The target is aspartyl/glutamyl-tRNA(Asn/Gln) amidotransferase subunit B from unclassified Caudoviricetes.

Target sequence, possibly a single domain: MEEGELTGGLPIYSDVEYLSKVPGMEPACKLIEESDLIYTINRLIVDNPDKTKLAKDKPMLAGWFIGQVMKEYGGKPDPTRVTTLVQRYLFGEKK

Starting nanobody, numbered sequentially along the chain: EVQLVESGGGLVQAGGSLRLSCVASGIDISDHSMAWYRQPPGNERDWVATIDDESPIYADSVKGRFTVSRDNAKNTLYLQMNSLEPEDTATYYCWDYNNRIWGQGTLVTVSS

The predicted pose of the binder on its target:
């Protein structure tokens, strides 16, 4: 029940935490940037191709992606914003 | 009209258990992504758990103590809360990701 290591190698979490400790970056630390959420969502999509493929047939599977984002960000992101972004990047432009 | 109505909240002693219900009307939630949130007094709404077609995903603070389930025949989402702690005191809300609607909330107070 643990994600354990940061397996992607990309420093999304460490870059965010590192930047929040750099002088002059205080405003960025109060709000989770939309670009950080987008990066995380796309990484989840790339890292989970089977779930992404299944989501086309089961819209409920968007909830798994949303839940992973919430877990990674400590439950802090706005659920409406996260839902909008997950649906946008997971489903894209539908017909 | 579409609404989510939570119930089952109340006052409980630490170490106790409660089961919350979220009944949907006007929509069928059987294939929706759903969540439980909570808002402690004086604080922001916190995510508790998400349920979809697979295993539910829980916030670390409730994992092992809370269980989300649903009964599609009753169009109802449940939250079983065990080993309650005073820090679990909050108004609990269900959320439908697909329709982007909140329930009205049900208050849980855990006393020591």
């Amino acid at each position: 029940m643990e994600e354990g290591e940061l397996t992607g190698g990309l420093p999304i979490y460490s870059d965010v935490e590192y930047l929040s400790k750099v002088p002059g970056m205080e405003p960025a630390c109060k709000l989770i940037e939309e670009s950080d959420l987008i990066y995380t969502i796309n990484r989840l999509i790339v890292d989970n191709p089977d779930k992404t493929k299944l989501a086309k047939d089961k819209p409920m599977l968007a909830g798994w992606f949303i839940g992973q984002v919430m877990k990674e960000y400590g439950g802090k992101p706005d659920p409406t914003r996260v839902t909008t972004l997950v649906q946008r990047y997971l489903f894209g432009e539908k017909k | 009209e579409v609404q989510l109505v939570e119930s089952g909240g109340g006052l409980v002693q630490a170490g106790g258990s409660l089961r919350l219900s979220c009944v949907a009307s006007g929509i069928d939630i059987s294939d929706h992504s759903m969540a439980w949130y909570r808002q402690p007094p004086g604080n922001e709404r916190d995510w508790v758990a998400t349920i979809d077609d697979e295993s539910p995903i829980y916030a670390d603070s409730v994992k092992g103590r809370f269980t989300v389930s649903r009964d599609n025949a009753k169009n109802t989402l449940y939250l079983q809360m065990n080993s309650l702690e005073p820090e679990d005191t909050a108004t609990y809300y269900c959320w439908d990701y697909n329709n982007r609607i909140w329930g009205q909330g049900t208050l849980v107070t855990v006393s020591s």

All structures and outcomes here are computed predictions rather than measurements, and real binding may differ.

The first design makes the substitution His32→Asp in the nanobody's CDR1, where the histidine only grazes the target's Met60. Predicted affinity is essentially unchanged, so the starting nanobody remains the parent, the best design so far and the base for further substitutions. Aspartate brushes Met60 just as lightly, which suggests that little depends on this contact.

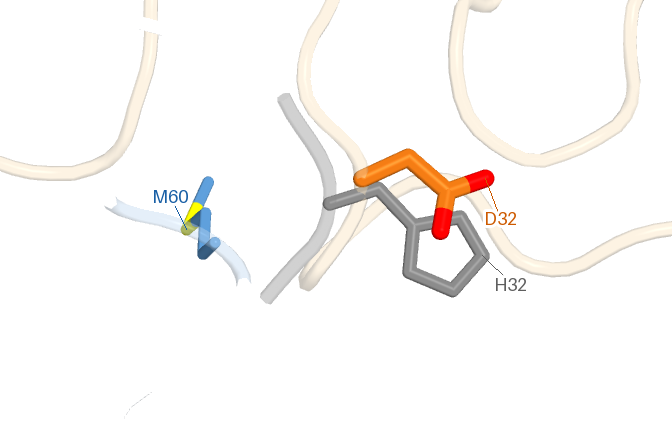
His32→Asp beside Met60, with the old side chain in gray, the new one in orange and the target residue in blue. These views use one predicted model apiece and draw its polar contacts as dashes; the text follows the consensus of the predictions, so the two can differ.

In CDR3, Trp95→Phe replaces a large aromatic side chain that makes glancing contact with the target's Pro79, Thr80 and Thr83. This design scores above the parent and takes its place. Phenylalanine trades those light touches for firmer packing against Pro79. Aromatic rings pair well with proline, and the smaller ring probably settles against this one more easily.

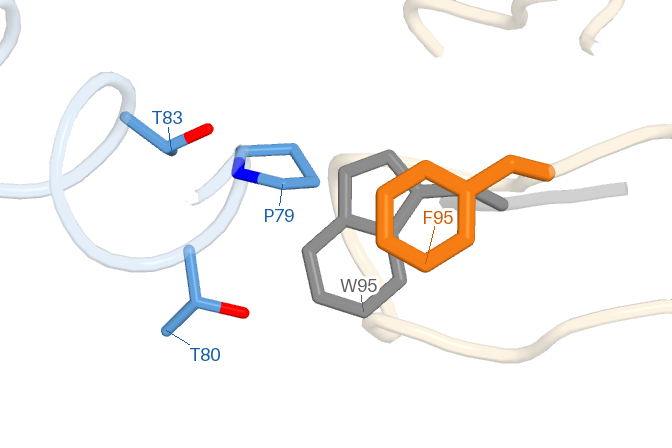
Trp95→Phe with target residues Pro79, Thr80 and Thr83.

His32→Phe/Tyr97→Gly changes two loops at once. His32 lies at the edge of the target's Met60, while Tyr97, in CDR3, rests against the target's Ile66. Predicted affinity falls, and the pair is dropped. The model cannot place this nanobody with confidence, so its contacts are unknown. Glycine would remove the packing against Ile66 and loosen the loop, though the phenylalanine may share the blame.

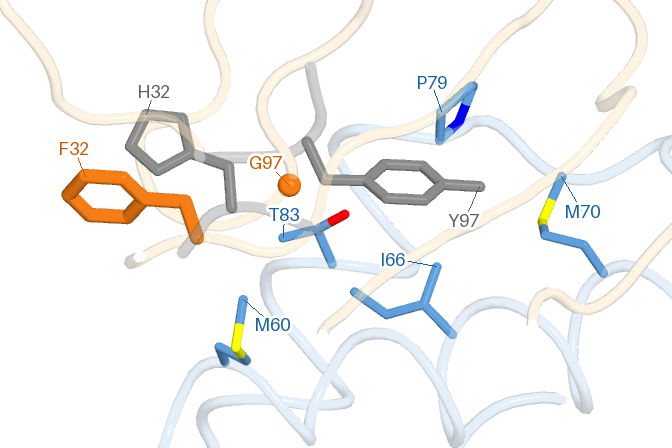
His32→Phe/Tyr97→Gly with target residues Met60, Ile66, Met70, Pro79 and Thr83.

Tyr97→Arg alters that CDR3 position alone, exchanging the ring that meets the target's Ile66 for a long, positively charged side chain. The design scores far below the parent and yields no reliable binding geometry. A likely reason is that isoleucine offers a nonpolar surface, with nothing to compensate a charged group for the water it would have to shed.

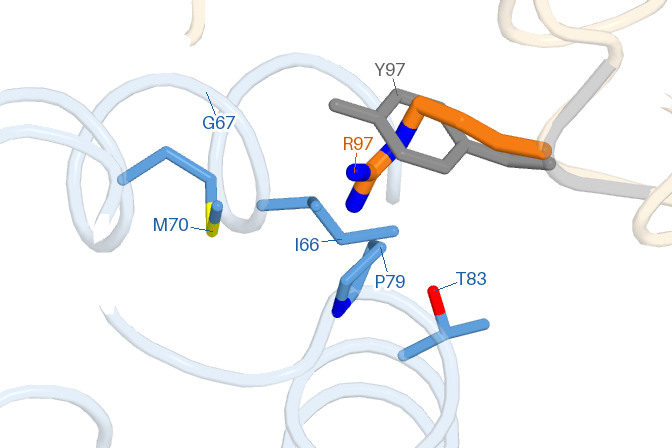
Tyr97→Arg laid onto the parent's pose, with target residues including Ile66, Met70 and Pro79.

Over in CDR2, Tyr58→His puts a smaller, more polar ring in place of one that only skims the target's Lys71. It underperforms the parent in silico, and the arrangement of the complex becomes uncertain. So faint a contact does not explain the loss. The tyrosine may instead help support the nanobody's own structure.

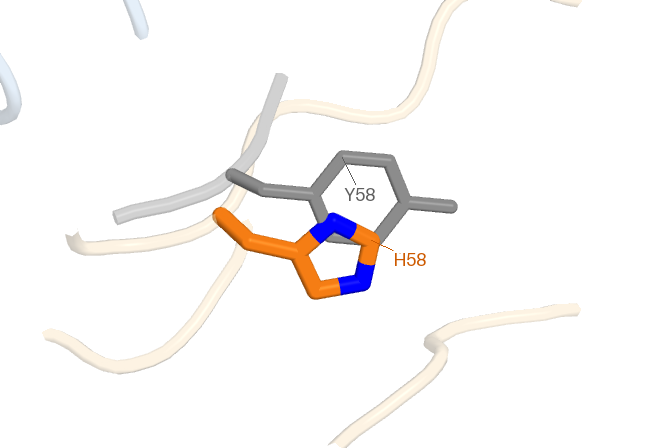
Tyr58→His, with no target residue near enough to be drawn.

Ser55→Arg, also in CDR2, adds length and positive charge at a position with no consistent contact with the target. The design scores about level with the parent, which is kept. Arginine finds no steady partner either, so it probably stays in the solvent, where a large charged group costs little and adds little.

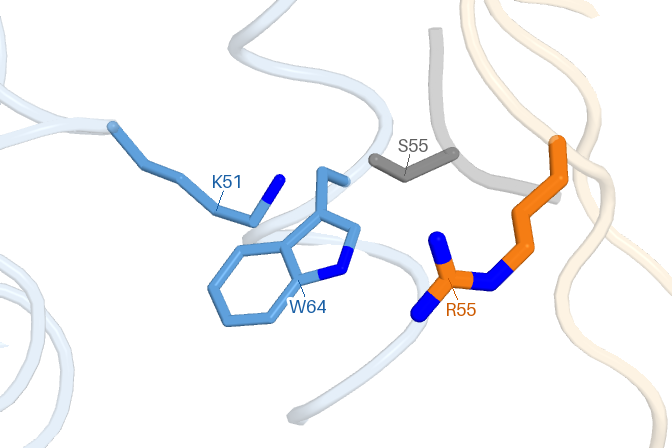
Ser55→Arg with target residues Lys51 and Trp64.

Ser33→Ala removes a hydroxyl from CDR1, where the serine hydrogen-bonds to the target's backbone at Met60 and Gly63. Predicted affinity holds roughly steady, and the parent keeps its serine. Alanine touches both residues only lightly, and the nanobody's Tyr37 also loses its packing against the target's Met70. The hydrogen bonds seem to bring little net benefit, perhaps because they mostly replace bonds these groups would otherwise make with water.

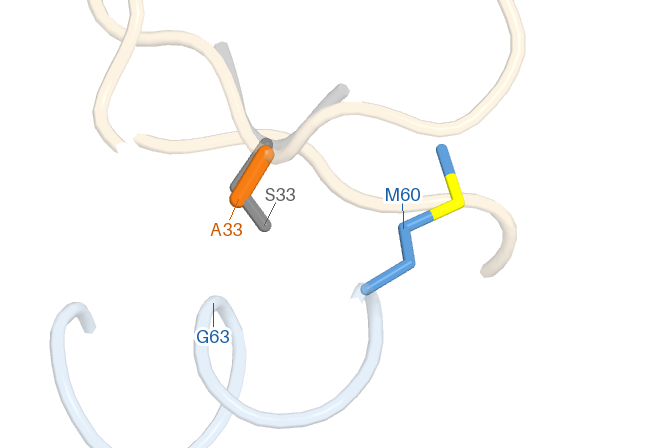
Ser33→Ala next to the target's Met60 and Gly63.

With Tyr97→Trp, the CDR3 residue lying against the target's Ile66 stays aromatic but gains a second ring. The result scores below the parent, and the model settles on no dependable placement. Aromatic character alone is apparently not enough here. Tryptophan may be too bulky, or the wrong shape, for the space that tyrosine fills.

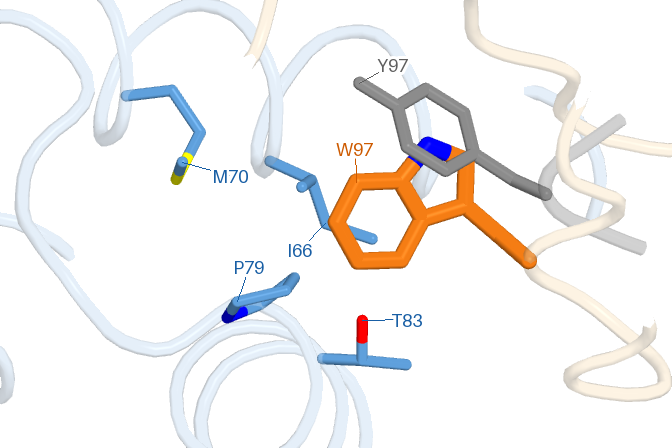
Tyr97→Trp with target residues Ile66, Met70, Pro79 and Thr83.

Thr50→Ala/Asp52→Glu shortens one CDR2 side chain and lengthens another. Thr50 sits against the target's Gly67, while Asp52 contacts the target's Met60 and Leu61 and hydrogen-bonds to its backbone at Trp64. Predicted affinity falls sharply, with no trustworthy structure to inspect. Alanine could leave a gap over the glycine, and glutamate's extra carbon could push its carboxylate out of hydrogen-bonding position. Either substitution, or both, may be responsible.

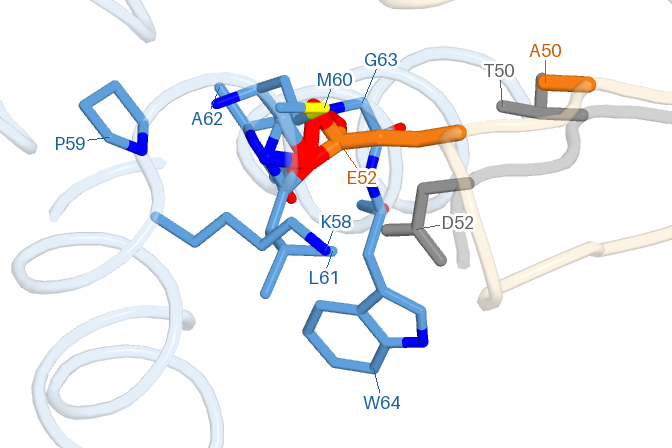
Thr50→Ala/Asp52→Glu beside the target segment from Lys58 to Trp64.

One position along, Asp53→Tyr replaces a CDR2 residue that forms a salt bridge with the target's Lys58 and lies against both that lysine and Met60. In silico, the design underperforms the parent. Its contacts cannot be assigned with confidence, but a neutral tyrosine cannot keep the salt bridge, and its ring may be hard to fit where the short aspartate sat.

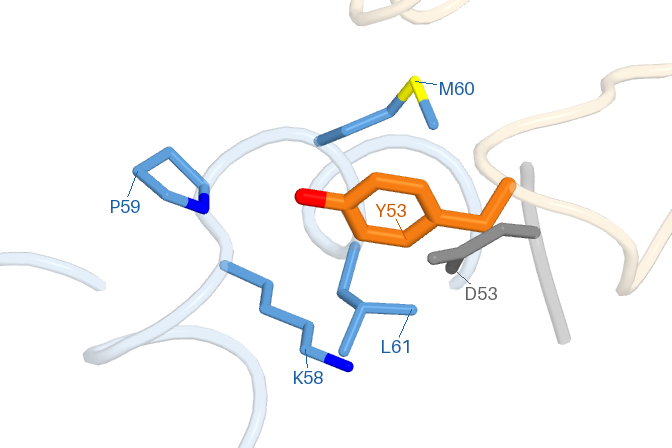
Asp53→Tyr with target residues Lys58, Pro59, Met60 and Leu61.

Thr50→Arg swaps the compact CDR2 side chain over the target's Gly67 for a long, charged one. This design scores far below the parent, and how it would dock is unclear. Glycine has no side chain, so it lets a binder come very close to the target helix. There is probably no room for arginine in such a tight space.

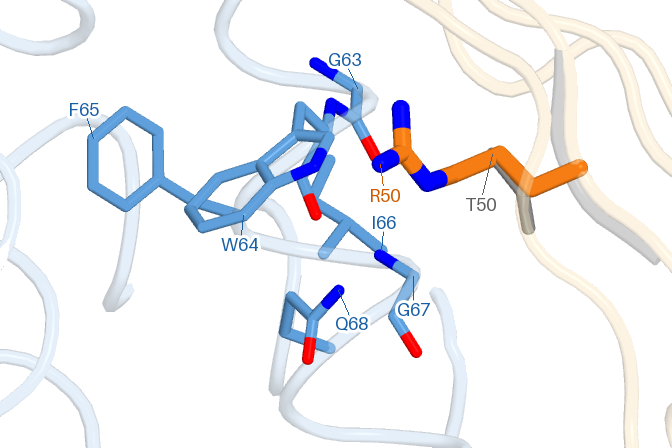
Thr50→Arg laid onto the parent's pose, alongside target residues Gly63 through Gln68.

Phe95→Trp/Tyr97→Ser restores the original tryptophan and trims its CDR3 neighbor. In the parent, Phe95 leans on the target's Pro79 and Tyr97 on its Ile66. Predicted affinity falls, so both stay as they are. This time Trp95 packs against Pro79 and Thr80 of the target, but Ser97 hardly reaches Ile66 and Thr83. Losing the tyrosine ring plausibly hurts, although tryptophan has already scored below phenylalanine at position 95 and the two effects cannot be separated.

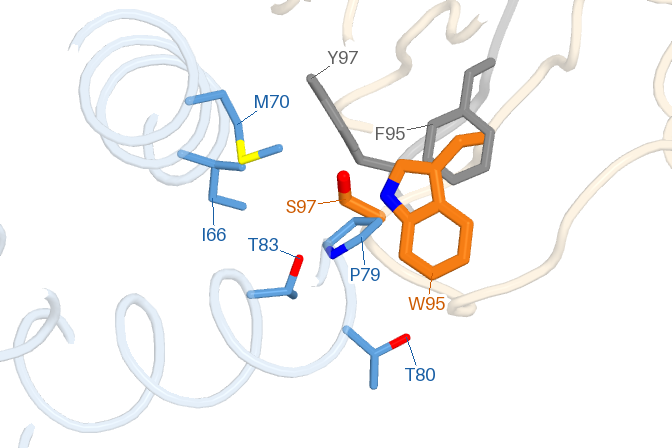
Phe95→Trp/Tyr97→Ser with target residues Ile66, Met70, Pro79, Thr80 and Thr83.

Ile57→Met exchanges one hydrophobic side chain for another in CDR2, where isoleucine nestles against the target's Trp64, Gly67 and Gln68. The parent outperforms this design in silico, and no convincing complex emerges. Shape may be the reason: isoleucine is branched and fairly rigid, whereas the longer methionine must give up more freedom to pack in one place.

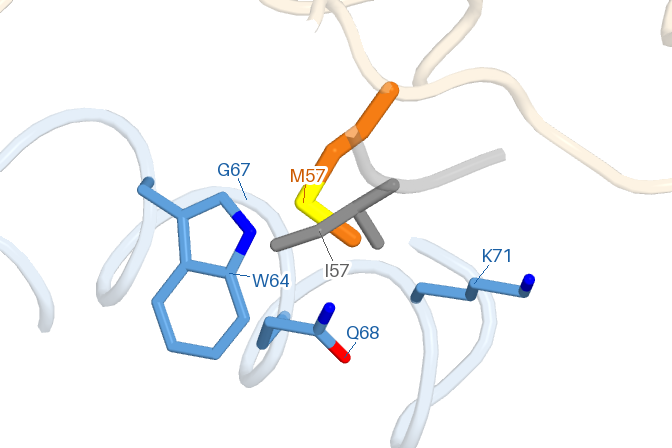
Ile57→Met with target residues Trp64, Gly67, Gln68 and Lys71.

Ser55→Thr/Arg100→His pairs a CDR2 position that has no steady target partner with a CDR3 position resting on the target's Thr80. Predicted affinity rises, and both substitutions join Phe95 in the new parent. Thr55 now brushes the target's Trp64, while His100 hydrogen-bonds to Thr80 and packs against both Thr80 and Thr83. A compact polar ring may suit these threonines better than a long charged chain, but neither substitution is tested alone, so the gain belongs to the pair.

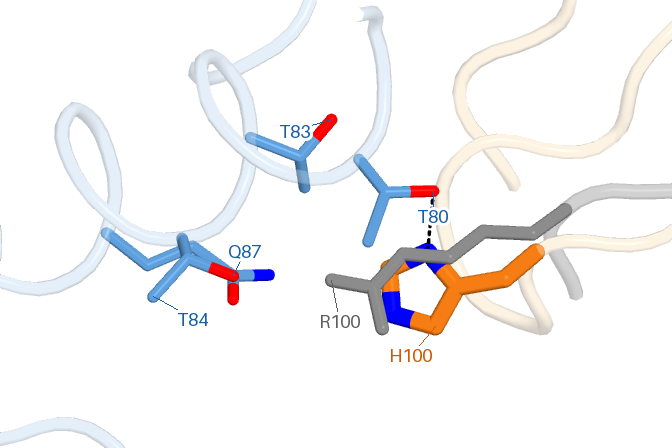
Arg100→His with target residues Thr80, Thr83, Thr84 and Gln87.

Glu54→Lys reverses a charge in CDR2, where the glutamate makes a salt bridge with the target's Lys51 and lies against its Leu61. The design scores far above the parent and is carried forward. Lys54 makes no consistent contact with the target, so the contacts do not explain the gain. One possibility is that breaking up the nanobody's acidic run of Asp52, Asp53 and Glu54 eases repulsion within the loop and helps it adopt a suitable shape.

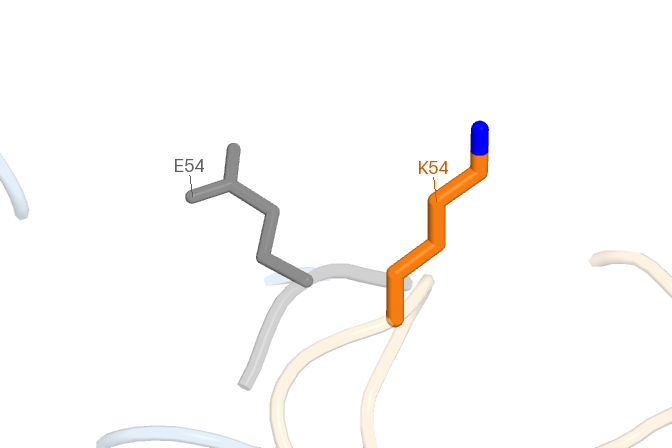
Glu54→Lys with the previous nanobody laid onto the new pose and no target residue close enough to be drawn.

His32→Arg/Ser33→Leu enlarges two adjacent CDR1 residues. The histidine lightly touches the target's Met60, and the serine hydrogen-bonds to the target backbone at Met60 and Gly63. Predicted affinity falls steeply, and the model can no longer position the nanobody reliably. Since alanine is tolerated at position 33, crowding by leucine seems a likelier cause than the lost hydrogen bonds, though Arg32 may also contribute.

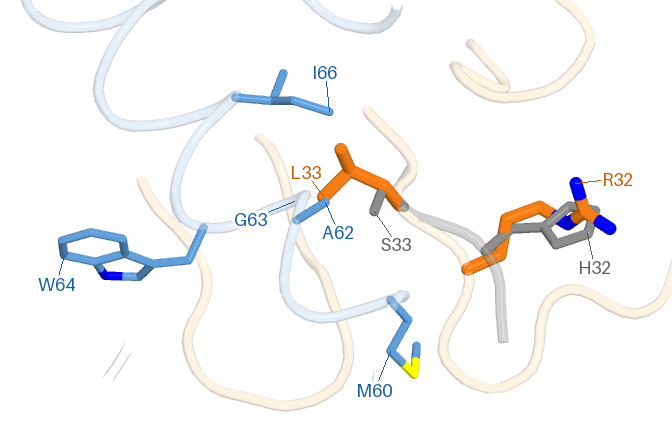
His32→Arg/Ser33→Leu laid onto the parent's pose, with target residues including Met60, Gly63 and Trp64.

The best design overall is Glu54→Lys/Ser55→Thr/Trp95→Phe/Arg100→His. It scores far above the starting nanobody, and its interface is predicted with moderate confidence.

Its sequence: EVQLVESGGGLVQAGGSLRLSCVASGIDISDHSMAWYRQPPGNERDWVATIDDKTPIYADSVKGRFTVSRDNAKNTLYLQMNSLEPEDTATYYCFDYNNHIWGQGTLVTVSS

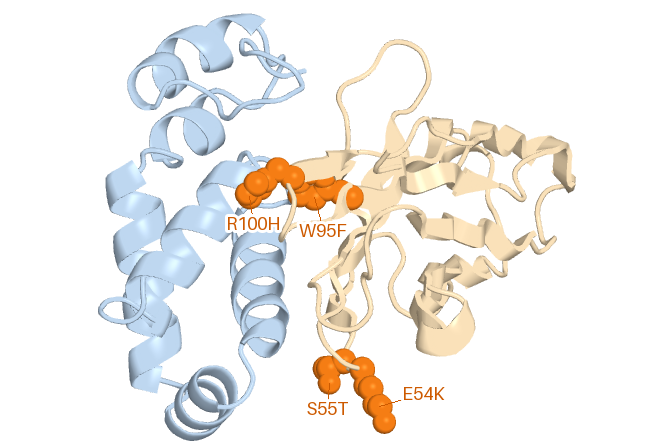
The whole final complex, with the target in pale blue, the nanobody in pale orange and the side chains that differ from the start as orange spheres.

The predictions favor a binder that fits closely against two helical stretches of this target. The first runs from Met60 to Lys71 and exposes two glycines, Gly63 and Gly67, which appear to call for compact partners. The nanobody supplies Ser33, Thr50 and Asp52, with alanine serving about as well at position 33. Around them, branched Ile57 covers the target's Trp64, Gly67, Gln68 and Lys71, Thr55 packs against Trp64, and the short, acidic Asp53 pairs with the target's nearby Lys58. At binder position 54, lysine is strongly favored over glutamate, even at the cost of a modelled salt bridge.

At the second stretch, around the target's Pro79, the predictions favor rings of the right size. Phenylalanine is preferred to tryptophan at binder position 95, and tyrosine at 97 spans the target's Ile66 and Pro79. His100, favored together with Thr55, adds a hydrogen bond to the target's Thr80. The nanobody's framework also takes part, with Tyr37 and Trp102 against Pro79 and Trp47 against the target's Met70, Lys71 and Gly75, although no design tests those three positions.

The changes to avoid, by these predictions, are long or bulky side chains facing the target's glycines, above all arginine at binder position 50, and replacements of Tyr97, especially by arginine. Asp53, Ile57 and Tyr58 are also best kept, since the one alternative tried at each lowers predicted affinity.